# Reading a Helix Face: Nanobody Mutations Against a DUF4326 Protein

The target is a DUF4326 domain-containing protein from bacteria, and the binder is a nanobody. The site poses a mixed chemical problem. One target helix offers a modest nonpolar strip, with T53, F57 and A60 along it, but the positively charged K56 sits in the same stretch. Around it lie more charges: R44 and R65 are positive, E97 and D104 negative. A binder has to cover the greasy patch without burying a charge that has no partner.

Everything here, structures and outcomes alike, is computed; nothing has been measured in an assay.

Target sequence: MPERVQLSREKGWRMPANTVKVDRTNKRLGNPYNVGSVDPVTGRTITPELAVTLFKFLWAQTAFRPVFAPLLAEIRGKNLACWCKRGEPCHADVLLELANAEPDA

Starting nanobody: QVQLVESGGGLVQPRGSLRLSCAASGFLFYLFAMSWYRQAPGKEREMVSTISKNGRTTNYSDSVKGRFTISRDNAKNTVYLHMNSLKPEDTAVYYCNAEDNLGLPWGQGTQVTVSS

Predicted structure:
Amino acid sequence: MPERVQLSREKGWRMPANTVKVDRTNKRLGNPYNVGSVDPVTGRTITPELAVTLFKFLWAQTAFRPVFAPLLAEIRGKNLACWCKRGEPCHADVLLELANAEPDA
Amino acid sequence: QVQLVESGGGLVQPRGSLRLSCAASGFLFYLFAMSWYRQAPGKEREMVSTISKNGRTTNYSDSVKGRFTISRDNAKNTVYLHMNSLKPEDTAVYYCNAEDNLGLPWGQGTQVTVSS
Repeated sequence: MPERVQLSREKGWRMPANTVKVDRTNKRLGNPYNVGSVDPVTGRTITPELAVTLFKFLWAQTAFRPVFAPLLAEIRGKNLACWCKRGEPCHADVLLELANAEPDA
Repeated sequence: QVQLVESGGGLVQPRGSLRLSCAASGFLFYLFAMSWYRQAPGKEREMVSTISKNGRTTNYSDSVKGRFTISRDNAKNTVYLHMNSLKPEDTAVYYCNAEDNLGLPWGQGTQVTVSS
């Protein structure tokens, strides 16, 4: 099962096989919502939790499917790596869910 | 684009029953937990019930436990509220929405009026 992987700068650490890096340097898959900024749509200050929530809603909108569906196909079945610590909110969990979830019947 | 449309409200007598529907469009409905809320005149909107995205976990406010049942049909992009043993204090406009922190736009709601 694809899983979230925490990136590390530790000597000797290597990214696992079948893994895509989705941190902010990834312009297509990174989270564009900056913690500490004010979201112009809602007027709310962006917390780590809200950044992930806004990311999920952005990627779940069907109007954007032509842009997002090919990207989700590229990452389906792959691990996703980011700097977020285990247990912290992370957009990689959203991408894993979108790319690998089956619709419930 | 993103739309939530509530329906099924009406005027009912006390101890009556009613079934509400909320049709969702414009987003991947099956990825989100859904909730019903209600707002009586002069009061704040309050949560009534929640259902997990796969439908397996439900929660209810104390005021409706045992009387209301939430369900969903992900193939139809719809969440339901089955209301039984209705009381005048259930009179309100009923709304559906997704997870509390998503900021989805509210629909117009559906009026439920329980006569005294």

Numbering runs sequentially along each chain, not by an antibody scheme. In the starting model, the binder's first loop, CDR1, does much of the work. G26 and L28 make backbone hydrogen bonds to the target's T62 and A60, L31 makes one to K56, and F32 lies against K56 and A60. From CDR2, K53 pairs with the target's E97. CDR3 adds N101 and L102 against T53, and L104 against F57. Each variant below is built on the incumbent, the best design so far.

## 1. L28R and L104N

L28 sits in CDR1, where its side chain rests on the target's A60 and its backbone hydrogen-bonds to the same residue. L104, in CDR3, covers the target's F57. This variant makes the first residue charged and the second polar.

Together, L28R and L104N seem to diminish predicted affinity, and by a large margin, so the incumbent stays. The model no longer places the binder with any confidence. A likely reason is that both mutations give up nonpolar side chains that were resting on nonpolar target residues, though the pair can't say which loss matters more.

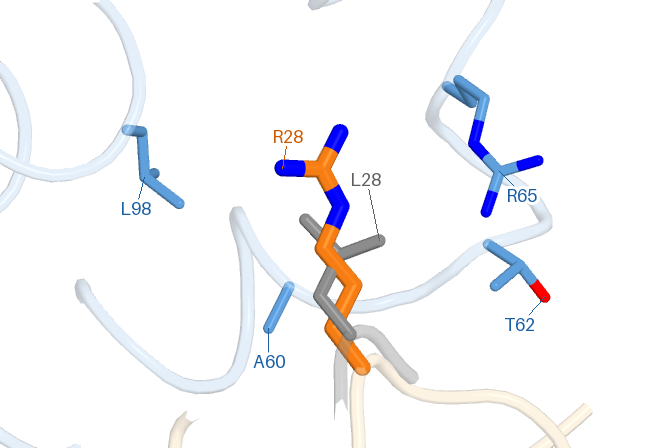
L28R in close-up, with the old side chain in gray, the new one in orange and the target's A60, T62, R65 and L98 in blue. The close-ups each come from a single predicted structure, whose polar contacts are dashed; some don't hold up in repeat predictions, and the text doesn't count them.

## 2. Y30W and L31P

These CDR1 neighbors have different roles. Y30 only grazes the target's E102 and D104. L31 lies against E97 and makes a backbone hydrogen bond to K56.

The pair is likely, relative to the incumbent, strongly detrimental to binding the target in the model's estimate. Neither mutation is kept, and no reliable placement emerges. Proline is the natural suspect, since it restricts the backbone at a position that bonds through its backbone, but Y30W came along with it.

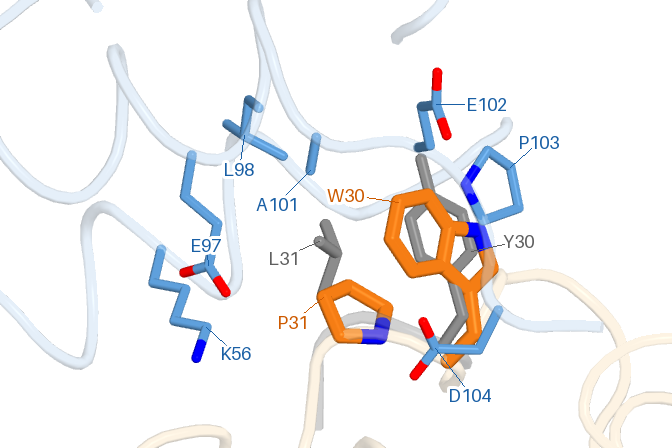
Y30W and L31P laid onto the earlier design's pose, near the target's K56, E97, L98, A101, E102, P103 and D104.

## 3. L31P and N101V

L31P returns, this time with a CDR3 partner. L31 still offers its backbone hydrogen bond to the target's K56 and its contact with E97, while N101 rests against T53. Valine would swap that polar side chain for a nonpolar one.

The variant's predicted engagement with the target likely fades, and steeply. The incumbent is unchanged, and the new contacts can't be read with confidence. Two different pairs containing L31P have now fared very badly, which fits a backbone problem at 31 without proving it.

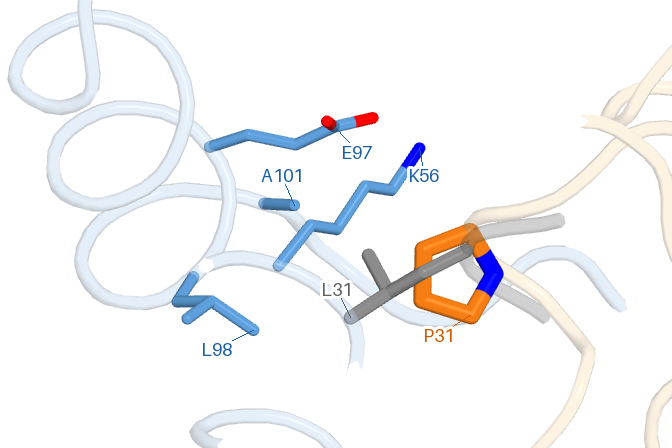
L31P laid onto the earlier design's pose, with the target's K56, E97, L98 and A101.

## 4. F32L

This single mutation tests an aromatic ring. F32, in CDR1, lies over the target's K56 and A60. Leucine is also nonpolar, but smaller and without the ring.

Once F32L is introduced, the predicted interaction between this binder and the target weakens dramatically, and F32 stays. The modelled complex loses its dependable arrangement. Because nothing else changed, the loss belongs to this position. The likely reading is that leucine can't replace the broad, flat surface that phenylalanine lays over K56 and A60.

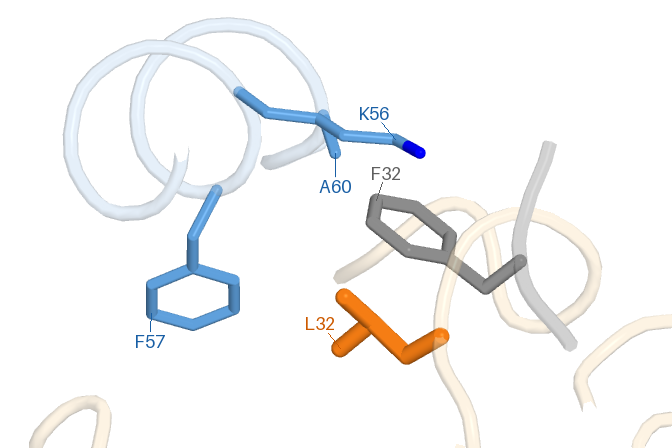
F32L in close-up, beside the target's K56, F57 and A60.

## 5. L31W and F32Q

Two adjacent CDR1 residues change here. L31 contributes its backbone hydrogen bond to the target's K56 and its contact with E97; F32 covers K56 and A60. The variant puts a large aromatic at 31 and a polar, non-aromatic side chain at 32.

Honestly, the L31W and F32Q mutant looks like a big step backward in the predictions, and neither mutation is carried forward. Again the binder has no trustworthy position on the target. Losing the ring at 32 is a plausible cause, given what F32L did alone, but the share due to L31W is unknown.

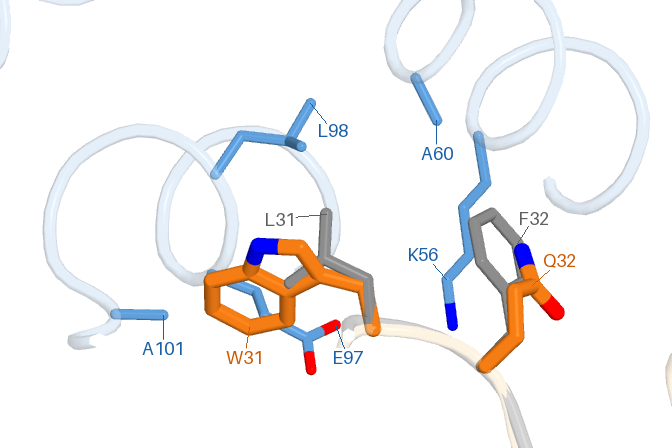
L31W and F32Q laid onto the earlier design's pose, with the target's K56, A60, E97, L98 and A101.

## 6. L102I

L102 sits in CDR3 and touches the target's T53. Isoleucine has the same number of carbons and the same nonpolar character, but it branches closer to the backbone.

L102I seems to enhance predicted affinity, a clear gain, and it becomes part of the incumbent. I102 keeps its contact with T53 and now also reaches F57. The change in shape probably lets a side chain of equal greasiness cover more of the target's nonpolar strip.

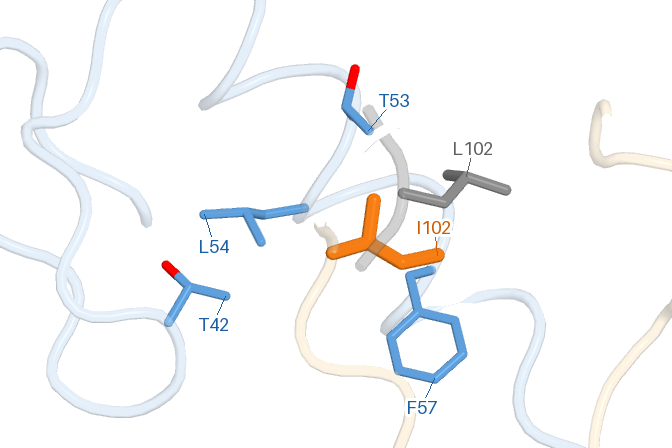
L102I in close-up, near the target's T42, T53, L54 and F57.

## 7. G26L and N101Q

G26, at the start of CDR1, has no side chain and is linked to the target's T62 by backbone hydrogen bonds. N101, in the new incumbent, contacts T42 and R44 and makes a backbone hydrogen bond to R44. Leucine adds bulk at 26; glutamine lengthens the side chain at 101.

The pair is likely, relative to the incumbent, highly detrimental to binding the target, according to the model. Both mutations are dropped, and the predicted pose is too uncertain to interpret. Added bulk at 26 may crowd the close backbone contact with T62, though N101Q could share the blame.

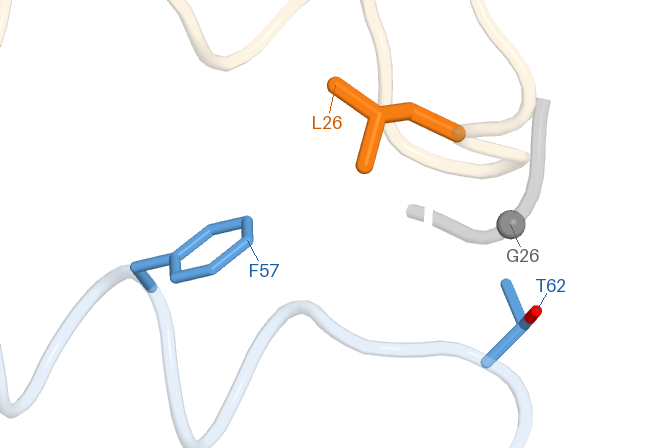
G26L laid onto the earlier design's pose, with the target's F57 and T62.

## 8. G26S and F27S

Here G26, still bonded through its backbone to the target's T62, gains a small polar side chain. Its neighbor F27, which rests on the target's F57, loses its aromatic ring to the same small polar residue.

The variant's predicted engagement with the target likely fades, again severely, and the incumbent holds. No interface can be described with confidence. F27S removes a large nonpolar surface from F57, a sensible reason for trouble, but the cost of serine at 26 can't be separated from it.

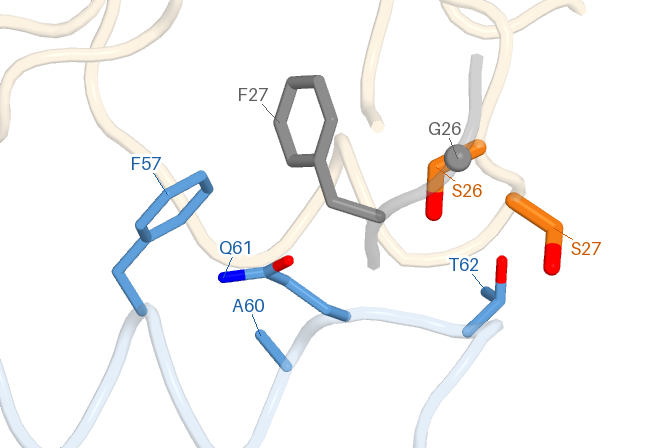
G26S and F27S laid onto the earlier design's pose, near the target's F57, A60, Q61 and T62.

## 9. G26Q and N101W

Position 26 changes again, this time to a longer polar side chain, while N101 becomes the bulkiest residue available. As before, G26 holds the target's T62 through backbone hydrogen bonds, and N101 contacts T42 and R44, with a backbone hydrogen bond to the latter.

Once G26Q and N101W are introduced, the predicted interaction between this binder and the target weakens greatly. The incumbent remains, and the model settles on no believable pose. Both mutations add size where the binder sits close to the target, so crowding is a fair guess for either or both.

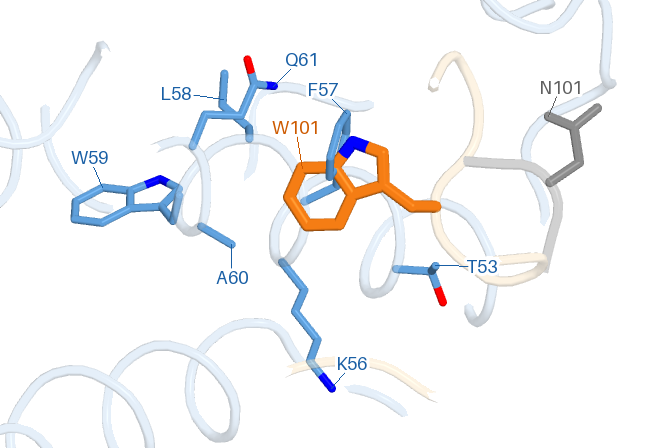
N101W laid onto the earlier design's pose, with the target's T53, K56, F57, L58, W59, A60 and Q61.

## 10. F27L and F32L

Both CDR1 phenylalanines become leucine. F27 lies on the target's F57, and F32 now covers K56, F57 and A60.

Honestly, the F27L and F32L mutant looks like a major step backward by prediction, and both rings stay in the incumbent. The binding arrangement is lost from confident view. F32L gave a similarly poor result alone, so the loss of that ring may be enough to explain this one. What F27L adds remains open.

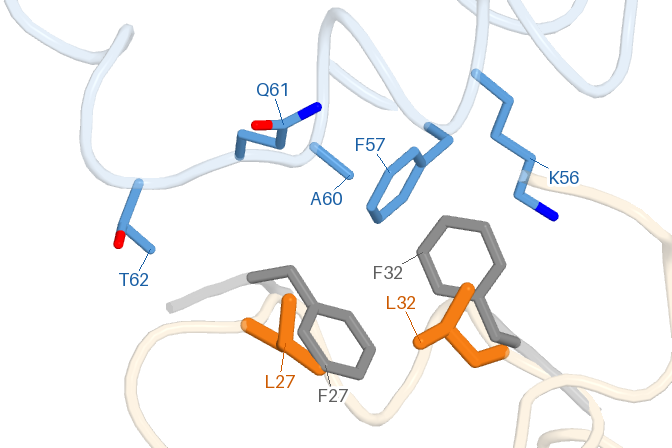
F27L and F32L laid onto the earlier design's pose, near the target's K56, F57, A60, Q61 and T62.

## 11. G103L and L104H

This variant reshuffles the tip of CDR3. G103 only skims the target's V41, T42 and F57, while L104 rests on F57. The mutations put a leucine at 103 and a histidine at 104.

Together, G103L and L104H seem to enhance predicted affinity, a clear improvement, and both join the incumbent. L103 takes over the contact with F57, and H104 moves onto V41 and T42. Elsewhere, the binder's E99 gains a salt bridge with K56, and D100 gains hydrogen bonds to R44 and T53, while N101 loses its bond to R44. The likely benefit is that F57 keeps a leucine while CDR3 reaches more of the target, but the two mutations aren't separated.

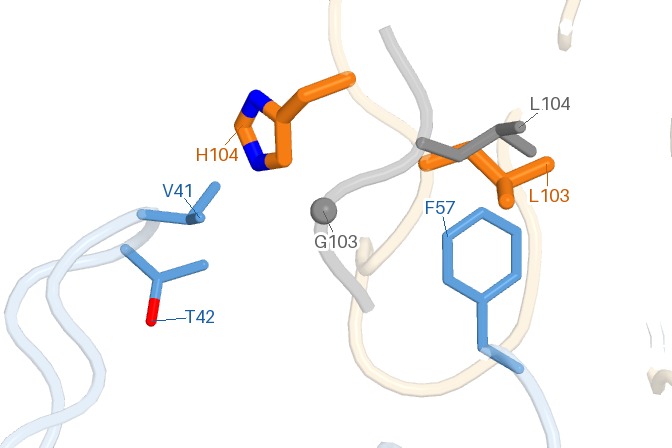
G103L and L104H in close-up, with the target's V41, T42 and F57.

## 12. L28M

L28 makes its backbone hydrogen bond to the target's A60 and rests its side chain there too. Methionine is also nonpolar, but longer and more flexible.

L28M is likely, relative to the incumbent, neutral for binding the target in these predictions, so L28 is retained. M28 preserves both contacts with A60 and additionally reaches R65. That extra touch appears to bring no real benefit, perhaps because an uncharged side chain has little to offer a charged arginine.

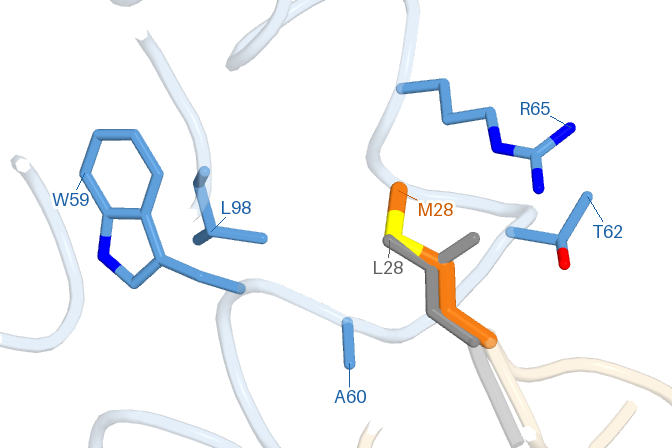
L28M in close-up, near the target's W59, A60, T62, R65 and L98.

## 13. L28F and I102L

Position 28 now receives an aromatic ring, while 102 goes back to its original leucine. L28 contacts the target's A60 through backbone and side chain; I102 rests on T53 and F57.

The variant's predicted engagement with the target likely fades, a plain loss rather than a collapse, and neither mutation is kept. F28 keeps its A60 contacts and adds T62 and R65; L102 touches T53, L54 and F57. The contact picture has grown, so it doesn't explain the result. The earlier gain from L102I makes the return to leucine one suspect.

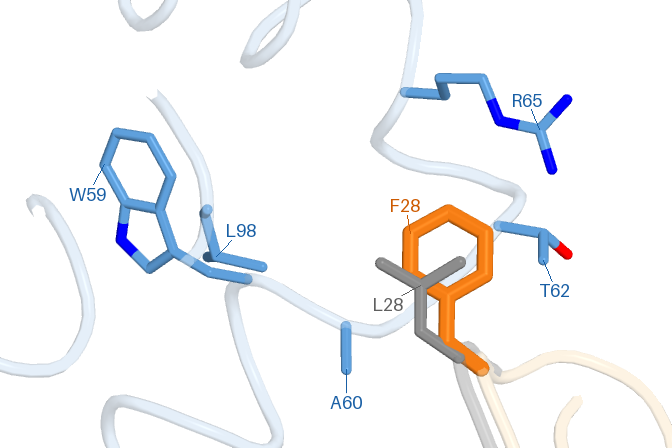
L28F in close-up, beside the target's W59, A60, T62, R65 and L98.

## 14. E99K and D100E

Both CDR3 acids change. E99 forms a salt bridge with the target's K56, and D100 contacts T53, with hydrogen bonds to T53 and, through its backbone, R44. E99K reverses a charge; D100E keeps the charge on a longer side chain.

Once E99K and D100E are introduced, the predicted interaction between this binder and the target persists essentially unaltered, and the incumbent stays. K99 has no lasting contact, and E100 keeps its backbone bond to R44 and its touch on T53 but loses the hydrogen bond to T53. N101 gains a hydrogen bond to R44, which may offset part of what is lost.

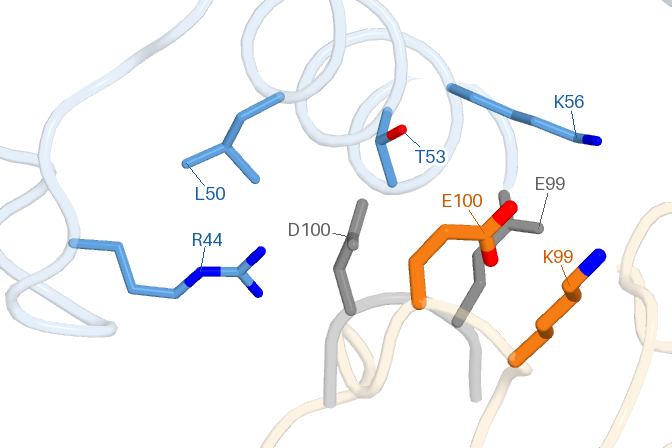
E99K and D100E in close-up, with the target's R44, L50, T53 and K56.

## 15. G26Y

G26 changes alone this time, from no side chain to a large aromatic one. Its backbone hydrogen bonds to the target's T62 are what is at stake.

Honestly, the G26Y mutant looks like a drastic step backward in the model, and glycine stays. No secure placement survives. With no companion mutation to blame, tyrosine itself is the problem, most likely because its bulk doesn't fit where the binder's backbone runs close to T62.

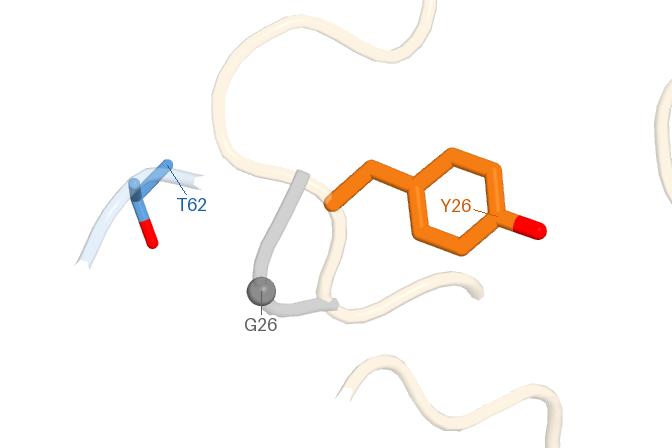
G26Y laid onto the earlier design's pose, next to the target's T62.

## 16. Y30R and N101H

In the incumbent, neither Y30 in CDR1 nor N101 in CDR3 has a lasting contact with the target. Arginine brings a positive charge to 30, and histidine a ring to 101.

Together, Y30R and N101H seem to enhance predicted affinity, another clear gain, and both are carried forward. R30 forms a salt bridge with the target's D104, while H101 just brushes R44. The binder's D100 gains a salt bridge with R44 but loses its hydrogen bond to T53; F27's contact with F57 and E99's salt bridge with K56 also disappear. Opposite charges meeting at D104 is the simplest explanation, though N101H may contribute.

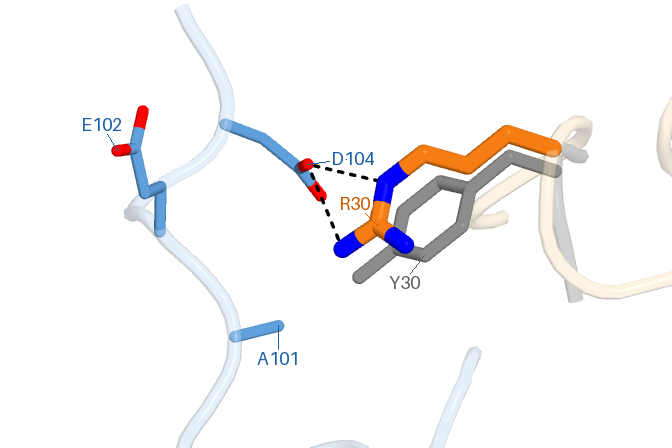
Y30R in close-up, near the target's A101, E102 and D104.

## 17. G26L and L31F

G26L appears again, now with a ring at 31. G26 holds the target's T62 by backbone hydrogen bonds; L31 makes its own to K56 and rests on E97.

The pair is likely, relative to the incumbent, severely detrimental to binding the target, as modelled. Both original residues stay, and the pose can't be trusted. Bulk at 26 is a reasonable suspect after G26Y, but L31F isn't cleared.

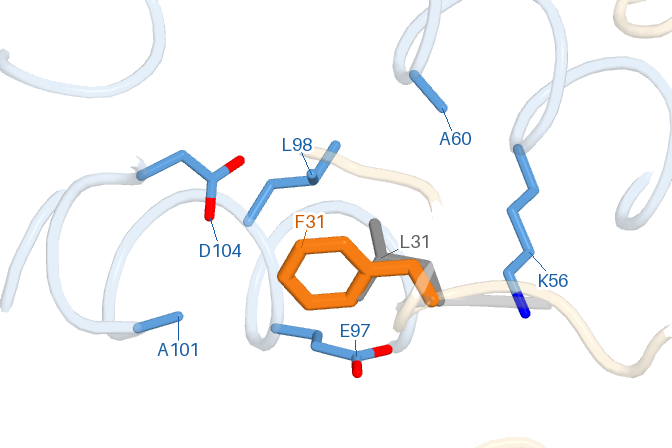
L31F laid onto the earlier design's pose, with the target's K56, A60, E97, L98, A101 and D104.

## 18. F27Y and L31N

F27 now only brushes the target's A60, Q61 and T62, and tyrosine would add a hydroxyl to its ring. L31, with its backbone hydrogen bond to K56 and its contact with E97, becomes a polar asparagine.

The variant's predicted engagement with the target likely fades, and by a wide margin, so neither mutation is adopted. The model offers no firm interface. Replacing nonpolar L31 with a polar residue may be costly, but the effect of F27Y isn't isolated.

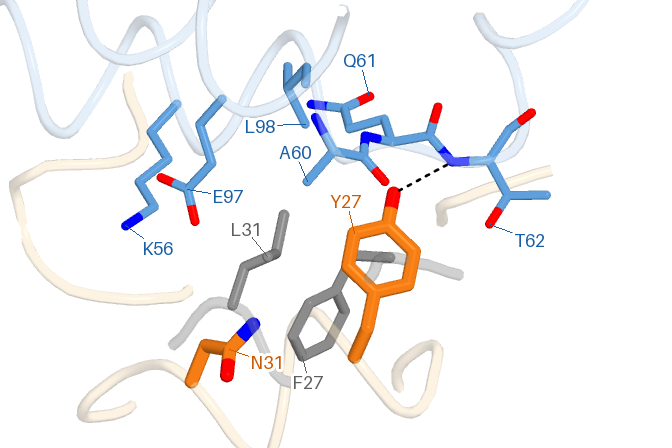
F27Y and L31N in close-up, near the target's K56, A60, Q61, T62, E97 and L98.

## The resulting design

The overall best design is the incumbent carrying Y30R, N101H, L102I, G103L and L104H. It is predicted to be far better than the starting nanobody, with a confidently modelled interface.

Final nanobody: QVQLVESGGGLVQPRGSLRLSCAASGFLFRLFAMSWYRQAPGKEREMVSTISKNGRTTNYSDSVKGRFTISRDNAKNTVYLHMNSLKPEDTAVYYCNAEDHILHPWGQGTQVTVSS

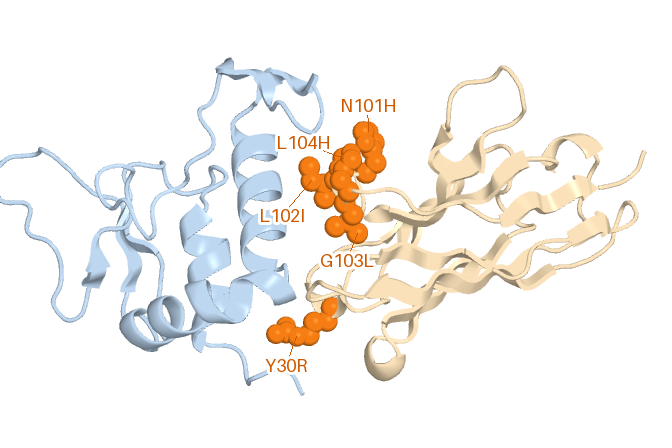
The whole final complex, with the target in pale blue, the binder in pale orange and the side chains that differ from the start shown as orange spheres.

## What this target wants from a binder

The predictions favor a CDR1 that stays close to the original. Position 26 wants glycine: tyrosine fails alone, and leucine, serine and glutamine fail in pairs. Position 32 wants phenylalanine over the target's K56, F57 and A60, since even leucine is very costly. Leucine looks best kept at 31, where proline, tryptophan, phenylalanine and asparagine all sit in failed variants, though never alone. Position 28 accepts leucine or methionine beside A60; arginine and phenylalanine appear only in losing pairs. F27 is also safer left alone, with the same doubt about pairs.

CDR3 has more room to improve. Isoleucine is favored at 102 against the T53 side of the helix, and leucine at 103 with histidine at 104 works as a pair, covering F57 and V41. At 101, histidine appears in a gain, while valine, glutamine and tryptophan appear only in losses, all of them shared.

Charge pays where it finds a partner. R30 facing D104, D100 facing R44 and K53 facing E97 all fit that pattern, although K53 also lies close to the like-charged K56. The E99 pairing with K56 looks dispensable. What to avoid, then, is bulk at 26, the loss of the ring at 32, and polar or charged replacements for the nonpolar side chains that cover the helix, unless a neighboring residue takes over the contact.